The target is an antitoxin SocA-like Panacea domain-containing protein from Bacteria candidate phyla; the sequence shown may be one domain of it. Its site combines helical surfaces with neighbouring loops and both ends of the chain.

Target sequence: MDSEIFGFVENTSLRNRMVATLEHVIFLTTLLKSKQSKKAQSYIYKDCIVYIASLIECVLRYKILKNFPNEKFPIKDKDYRDVKEIHRLSSEESIVWGIEKNKEIKISGGTDFCKLNEIAKDKSIIDFSTFENCEEIRKWRNTIHIVDTEEKEIFNEKDLEKASNTLLNLCS

Starting binder, a 69-residue minibinder: SSDMTREEIKAEIAKISQEIHIVLFRYRLKVAMSANSGDDESEEEIEELKEELKKLSKELEDAKRELAQ

The binder's first helix lies across this site, from binder Gln18 near the target's chain ends to binder Asn36 beside target Leu32. All structures and outcomes here are computed by a structure prediction model, not measured. Mutations are always in the binder, and each design is built on and compared with the baseline, the best design so far.

## Design 1

Q: What does p.Ser17Ala/p.Arg26Lys do?

A: The pair is predicted to be neutral, so the starting binder remains the baseline. Serine and alanine at 17 both just graze target Glu4. Lys26 still rests against target Leu168 but loses arginine's hydrogen bond to target Asn165, suggesting that this bond is dispensable.

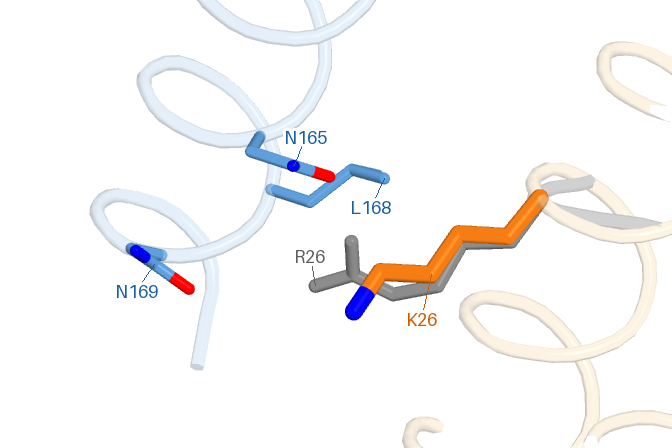
p.Arg26Lys beside target Asn165, Leu168 and Asn169, with the old side chain gray, the new one orange and target residues blue. Throughout, dashed lines are the polar contacts of just the one model drawn; some don't hold up in repeat predictions, and the text doesn't count them.

## Design 2

Q: How does p.Gln18Met/p.Lys30His fare?

A: It comes out far behind in the prediction and is dropped. The model cannot place this binder reliably. In the baseline, Gln18 hydrogen-bonds to the backbone of target Ile5 and Cys171, and Lys30 forms salt bridges with target Glu157 and Glu161. Methionine lacks glutamine's amide, and histidine is shorter than lysine and mostly uncharged, so either change could be responsible.

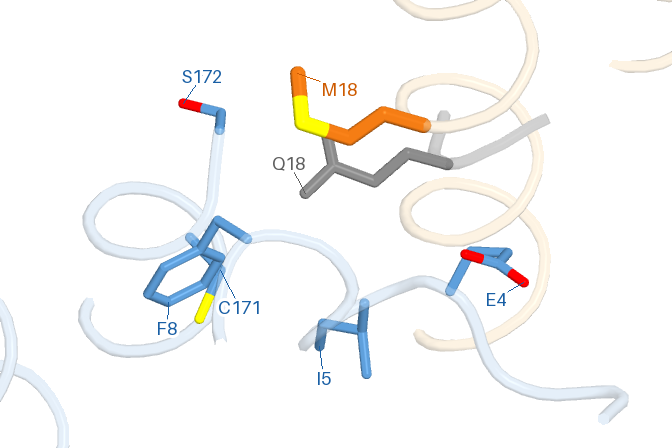
p.Gln18Met with target Glu4, Ile5, Phe8 and Cys171.

## Design 3

Q: What follows from p.Lys15Arg/p.Gln18Glu?

A: The modelled interface deteriorates sharply, and the baseline stands. No dependable binding arrangement emerges. Lys15 has no consistent target contact to lose, which points tentatively to position 18. Glutamate keeps glutamine's shape but cannot donate a hydrogen bond to a backbone carbonyl, and it would bring negative charge near target Glu4.

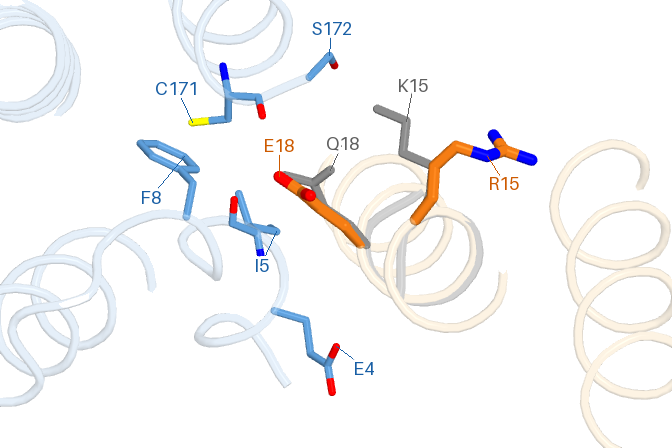
p.Gln18Glu/p.Lys15Arg laid onto the earlier design's pose, with target Glu4, Ile5 and Cys171.

## Design 4

Q: Where does p.Ile22Arg/p.Arg28Thr rank?

A: It ranks lower and is set aside. Ile22 sits against target Ile5 and Leu168, whereas Arg22 lies against target Ser172. Binder Gln18 also loses its hold on target Ile5, and binder His21 its hydrogen bond to target Met1. Thr28 preserves the contact with target Ile26, and binder Asn36 gains one with target Lys35. The likelier problem is a long, charged side chain at 22, in a hydrophobic patch.

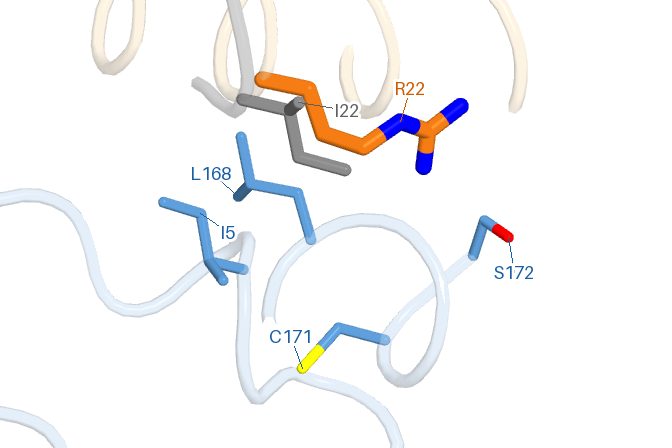
p.Ile22Arg with target Ile5, Leu168 and Ser172.

## Design 5

Q: What is the effect of p.His21Asp/p.Glu44Arg?

A: The modelled interface improves, and both mutations enter the baseline. His21 touches target Met1, Glu4 and Ile5 and hydrogen-bonds to the Met1 backbone. Asp21 instead nestles against target Glu4 and bonds to its backbone, while binder Gln18 gains contact with the same residue. A short carboxylate is well suited to accepting a backbone hydrogen bond. Position 44, on the second helix, makes no lasting target contact before or after, but its contribution cannot be separated out.

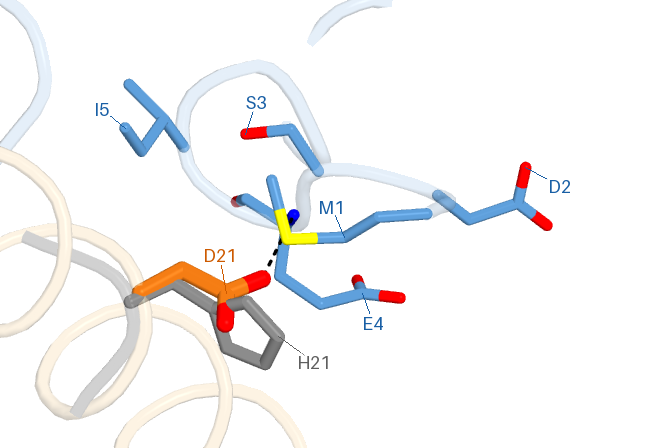
p.His21Asp with target Met1, Asp2, Glu4 and Ile5.

## Design 6

Q: How does p.Gln18Asn compare with the baseline?

A: This mutation is expected to reduce affinity, so Gln18 stays. Asn18 still bonds to the backbone of target Cys171, but trades the Ile5 backbone for that of Glu4 and no longer lies snugly against either side chain. Binder Ile22 picks up target Ser172. Since both residues carry an amide, glutamine's extra length appears to matter.

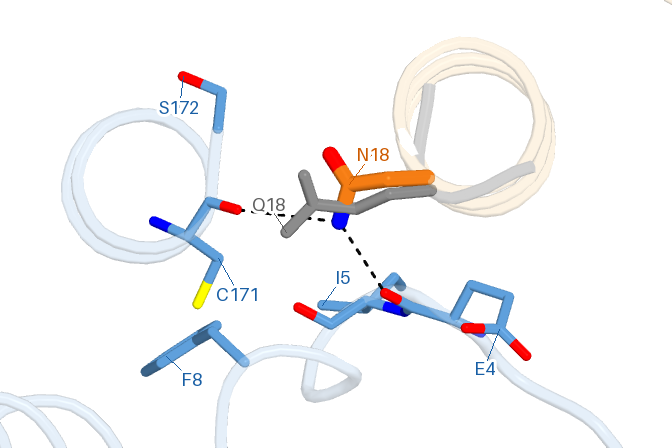
p.Gln18Asn with target Glu4, Ile5 and Cys171.

## Design 7

Q: What happens with p.Lys15Val/p.Asp21Arg?

A: The design ranks far lower and is discarded. Arg21 touches target Glu4 without aspartate's backbone hydrogen bond. The binder settles differently, and its Gln18 no longer rests against target Glu4 and Ile5. Neither residue at 15 engages the target consistently. Although arginine might seem a natural partner for glutamate, a compact hydrogen-bond acceptor probably fits here better.

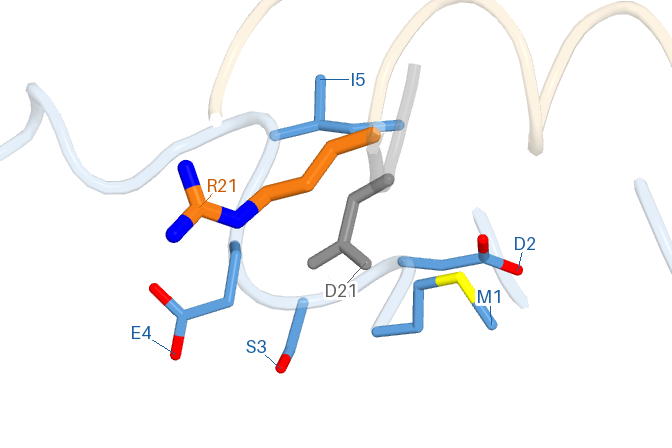
p.Asp21Arg with target Asp2, Glu4 and Ile5.

## Design 8

Q: What does the model make of p.Arg28Asp/p.Asn36Ala?

A: The pair ranks level with the baseline and is not kept. Arginine and aspartate at 28 both only brush target Ile26. Asn36 skims target Leu32, Ser34 and Gln41 in this baseline, and Ala36 only Gln41. Binder Leu29 loses contact with target Leu160 at no evident cost. Both mutated positions appear peripheral.

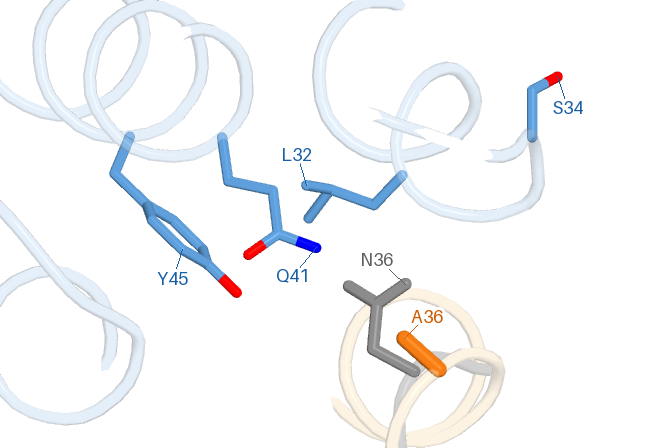
p.Asn36Ala with target Leu32, Ser34 and Gln41.

## Design 9

Q: How does p.Lys15Ser/p.Asn36Arg turn out?

A: It is predicted to be strongly deleterious, leaving the baseline unchanged. The binder's placement becomes uncertain, and the sparse baseline contacts at these positions do not explain why. Arginine may be too bulky at 36. However, every design that replaces Lys15 falls far behind, so an indirect role for that lysine remains possible.

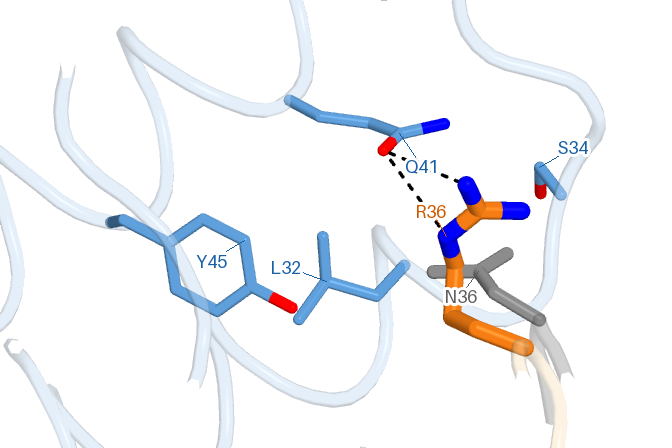
p.Asn36Arg with target Leu32, Ser34, Gln41 and Tyr45.

## Design 10

Q: What comes of p.Arg28Glu?

A: The modelled interface is essentially unchanged, and Arg28 is retained. Arginine's faint contact with target Ile26 disappears with glutamate, while binder Ala32 gains contact with target Lys33. Tolerance of a charge reversal suggests that position 28 has no important electrostatic partner.

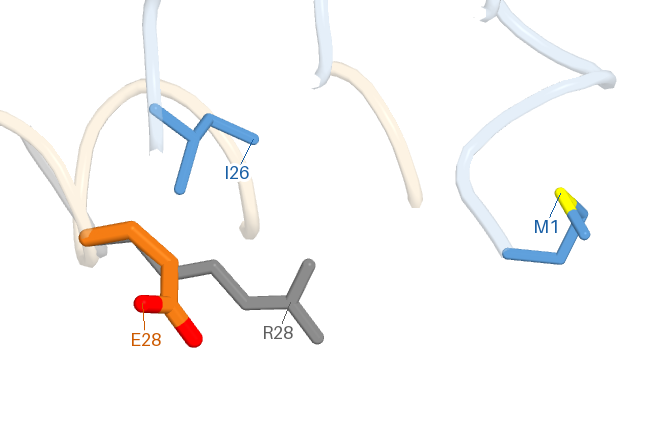
p.Arg28Glu with target Met1 and Ile26.

## Design 11

Q: Where does p.Leu29His/p.Ala32Val land?

A: The prediction puts it far behind, so neither mutation is carried forward. The model finds no convincing fit. In the baseline, Leu29 lies against target Thr29 and Leu160, and Ala32 against target Thr29. Histidine would put a polar ring into a largely hydrophobic contact, while valine branches close to the backbone and suits helices less well than alanine. Either could contribute.

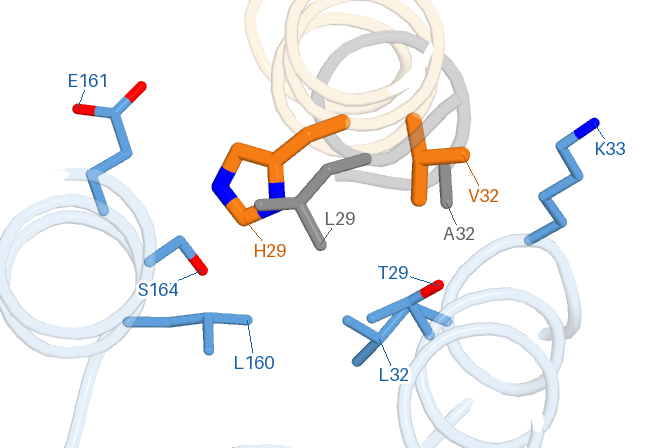
p.Leu29His/p.Ala32Val with target Thr29, Lys33 and Leu160.

## Design 12

Q: What does p.Ala32Asn change?

A: It is expected to enhance affinity and becomes the new baseline. Ala32 reaches only target Thr29. Asn32 hydrogen-bonds to that threonine and extends the contact to target Thr30 and Lys33. Binder Asn36 also gains a bond to the target Lys33 backbone. A small amide seems well matched to this polar stretch of helix.

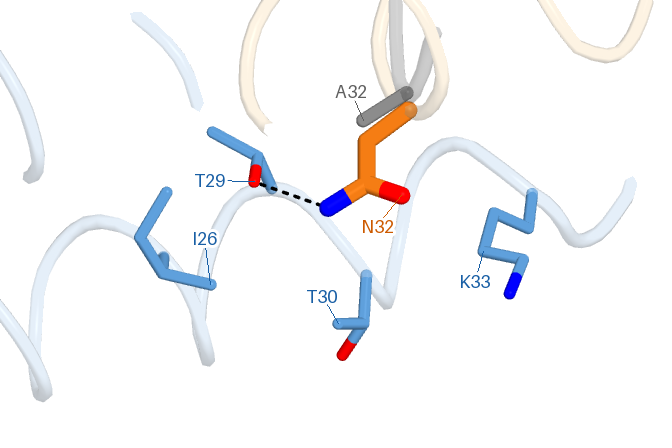
p.Ala32Asn with target Thr29, Thr30 and Lys33.

## Design 13

Q: How does p.Arg28Glu behave with Asn32 present?

A: Again it is predicted to be neutral, and the baseline holds. Arg28 now rests against target Ile26, whereas Glu28 merely grazes it. That contact apparently contributes little.

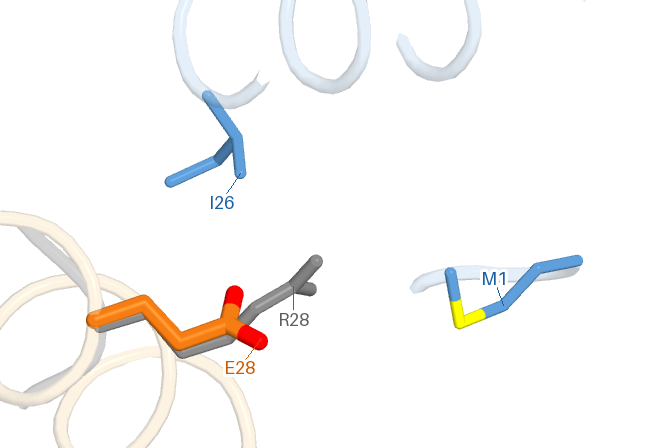
p.Arg28Glu in the Asn32 background, with target Met1 and Ile26.

## Design 14

Q: What is the outcome of p.Arg28Ser/p.Asn32Tyr?

A: The modelled interface deteriorates, so the pair is dropped. Tyr32 still covers target Thr29, Thr30 and Lys33, but the hydrogen bond to Thr29 is gone, as is binder Asn36's bond to the Lys33 backbone. Ser28 only skims target Ile26. Given the tolerance at 28, position 32 is the likelier cause: covering the same surface may not replace a well-placed amide.

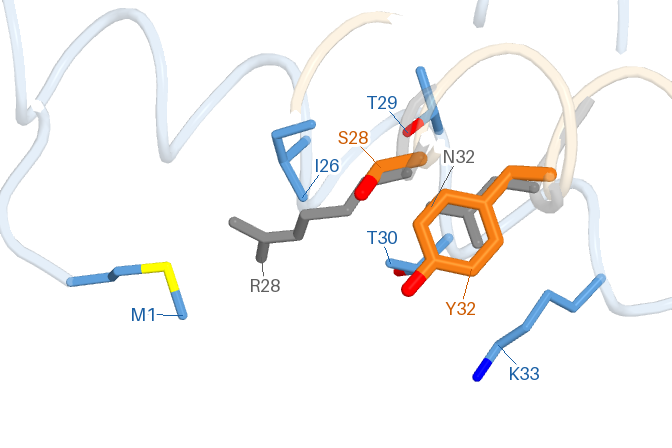
p.Asn32Tyr/p.Arg28Ser with target Ile26, Thr29, Thr30 and Lys33.

## Design 15

Q: How does p.Lys30Asn/p.Asn36Gln perform?

A: It ranks much lower and is not adopted. The model gives no trustworthy placement. Short, neutral Asn30 cannot reproduce lysine's salt bridges with target Glu157 and Glu161. The longer Gln36 might also disturb asparagine's hydrogen bonds to the backbone of target Leu32, Lys33 and Ser34. The two effects cannot be told apart.

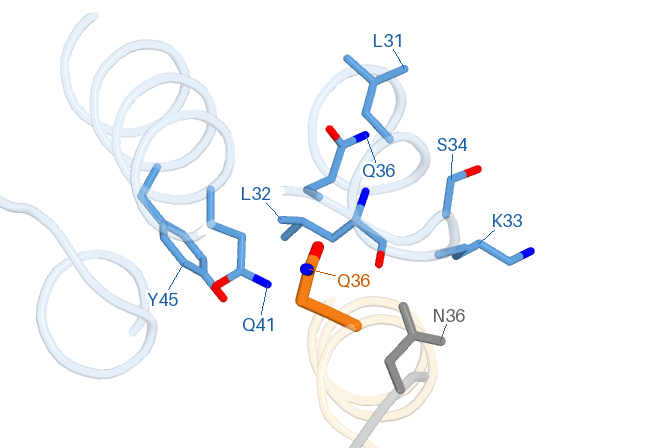
p.Asn36Gln laid onto the earlier design's pose, with target Leu32, Lys33 and Ser34.

## Design 16

Q: What does p.Asn36Ala do on its own?

A: It comes out about even in the prediction, and Asn36 stays. Alanine gives up the backbone hydrogen bonds to target Leu32, Lys33 and Ser34, leaving only light contact with target Leu32 and Gln41. Those bonds therefore seem optional. This shifts suspicion in design 15 toward the loss of Lys30, though a longer side chain at 36 could still interfere.

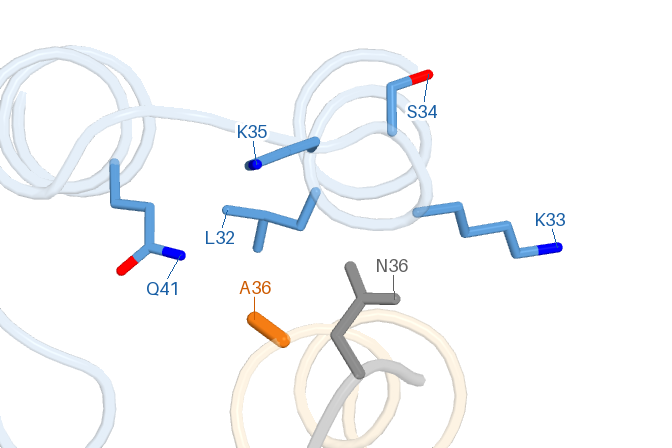
p.Asn36Ala with target Leu32, Lys33, Ser34 and Gln41.

## Design 17

Q: What results from p.Leu29Met?

A: The mutation is predicted to be neutral, so Leu29 is kept. Methionine preserves leucine's contacts with target Thr29 and Leu160 and also reaches target Val25 and Ile26. Either hydrophobic side chain appears adequate, and the wider contact brings no computed advantage.

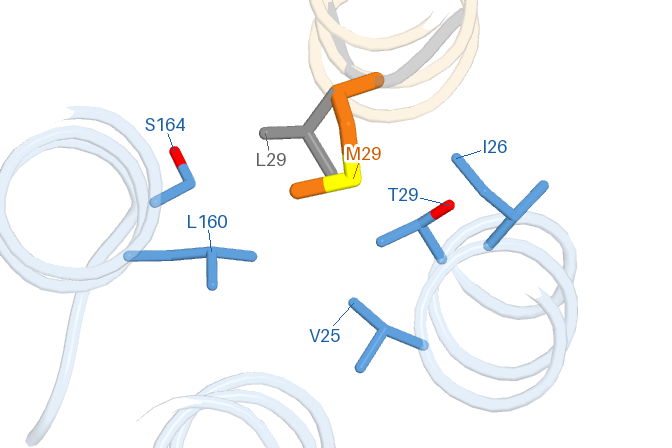
p.Leu29Met with target Val25, Ile26, Thr29 and Leu160.

## What this target wants

The overall best is design 12, carrying p.His21Asp/p.Ala32Asn/p.Glu44Arg. It ranks higher than the starting binder, and its interface is predicted with confidence.

Final binder: SSDMTREEIKAEIAKISQEIDIVLFRYRLKVNMSANSGDDESEREIEELKEELKKLSKELEDAKRELAQ

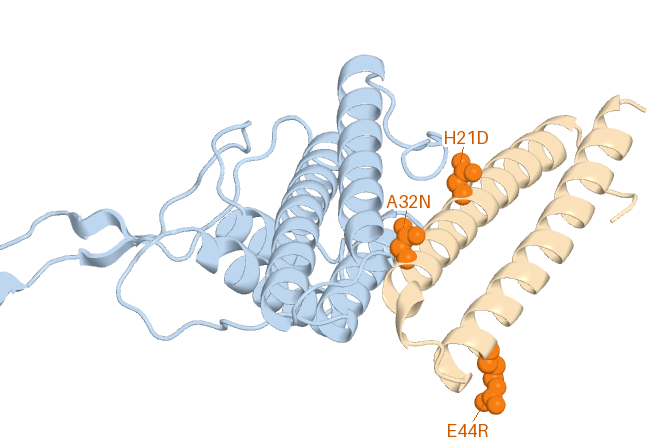
The final complex, with the target pale blue, the binder pale orange and the side chains that differ from the start as orange spheres.

The predictions favor a helix with a hydrophobic middle and precisely placed polar side chains on either side. In the middle, binder Ile22 meets target Ile5 and Leu168, and leucine or methionine at binder position 29 meets target Thr29 and Leu160. Binder Phe25 and Met33 also make broad contacts, but neither is varied here.

At one end, the predictions favor binder Gln18, bridging the backbone of target Ile5 and Cys171, and Asp21 against the target Glu4 backbone. At the other, they favor binder Lys30 facing target Glu157 and Glu161, and Asn32 bonded to target Thr29. Only the preferences at 18 and 32 are isolated by single mutations. Asp21 arrives together with Arg44, whose role is unresolved.

Binder position 28 accepts either charge, 36 accepts alanine, and alanine at 17 with lysine at 26 is tolerated. The predictions argue against shortening Gln18 or removing its amide and, on evidence from paired mutations, against arginine at 21 or 22, histidine at 29, removing the charge at 30, valine or tyrosine at 32, and longer side chains at 36. Lys15 is also safest left alone, since its replacements are never tested separately.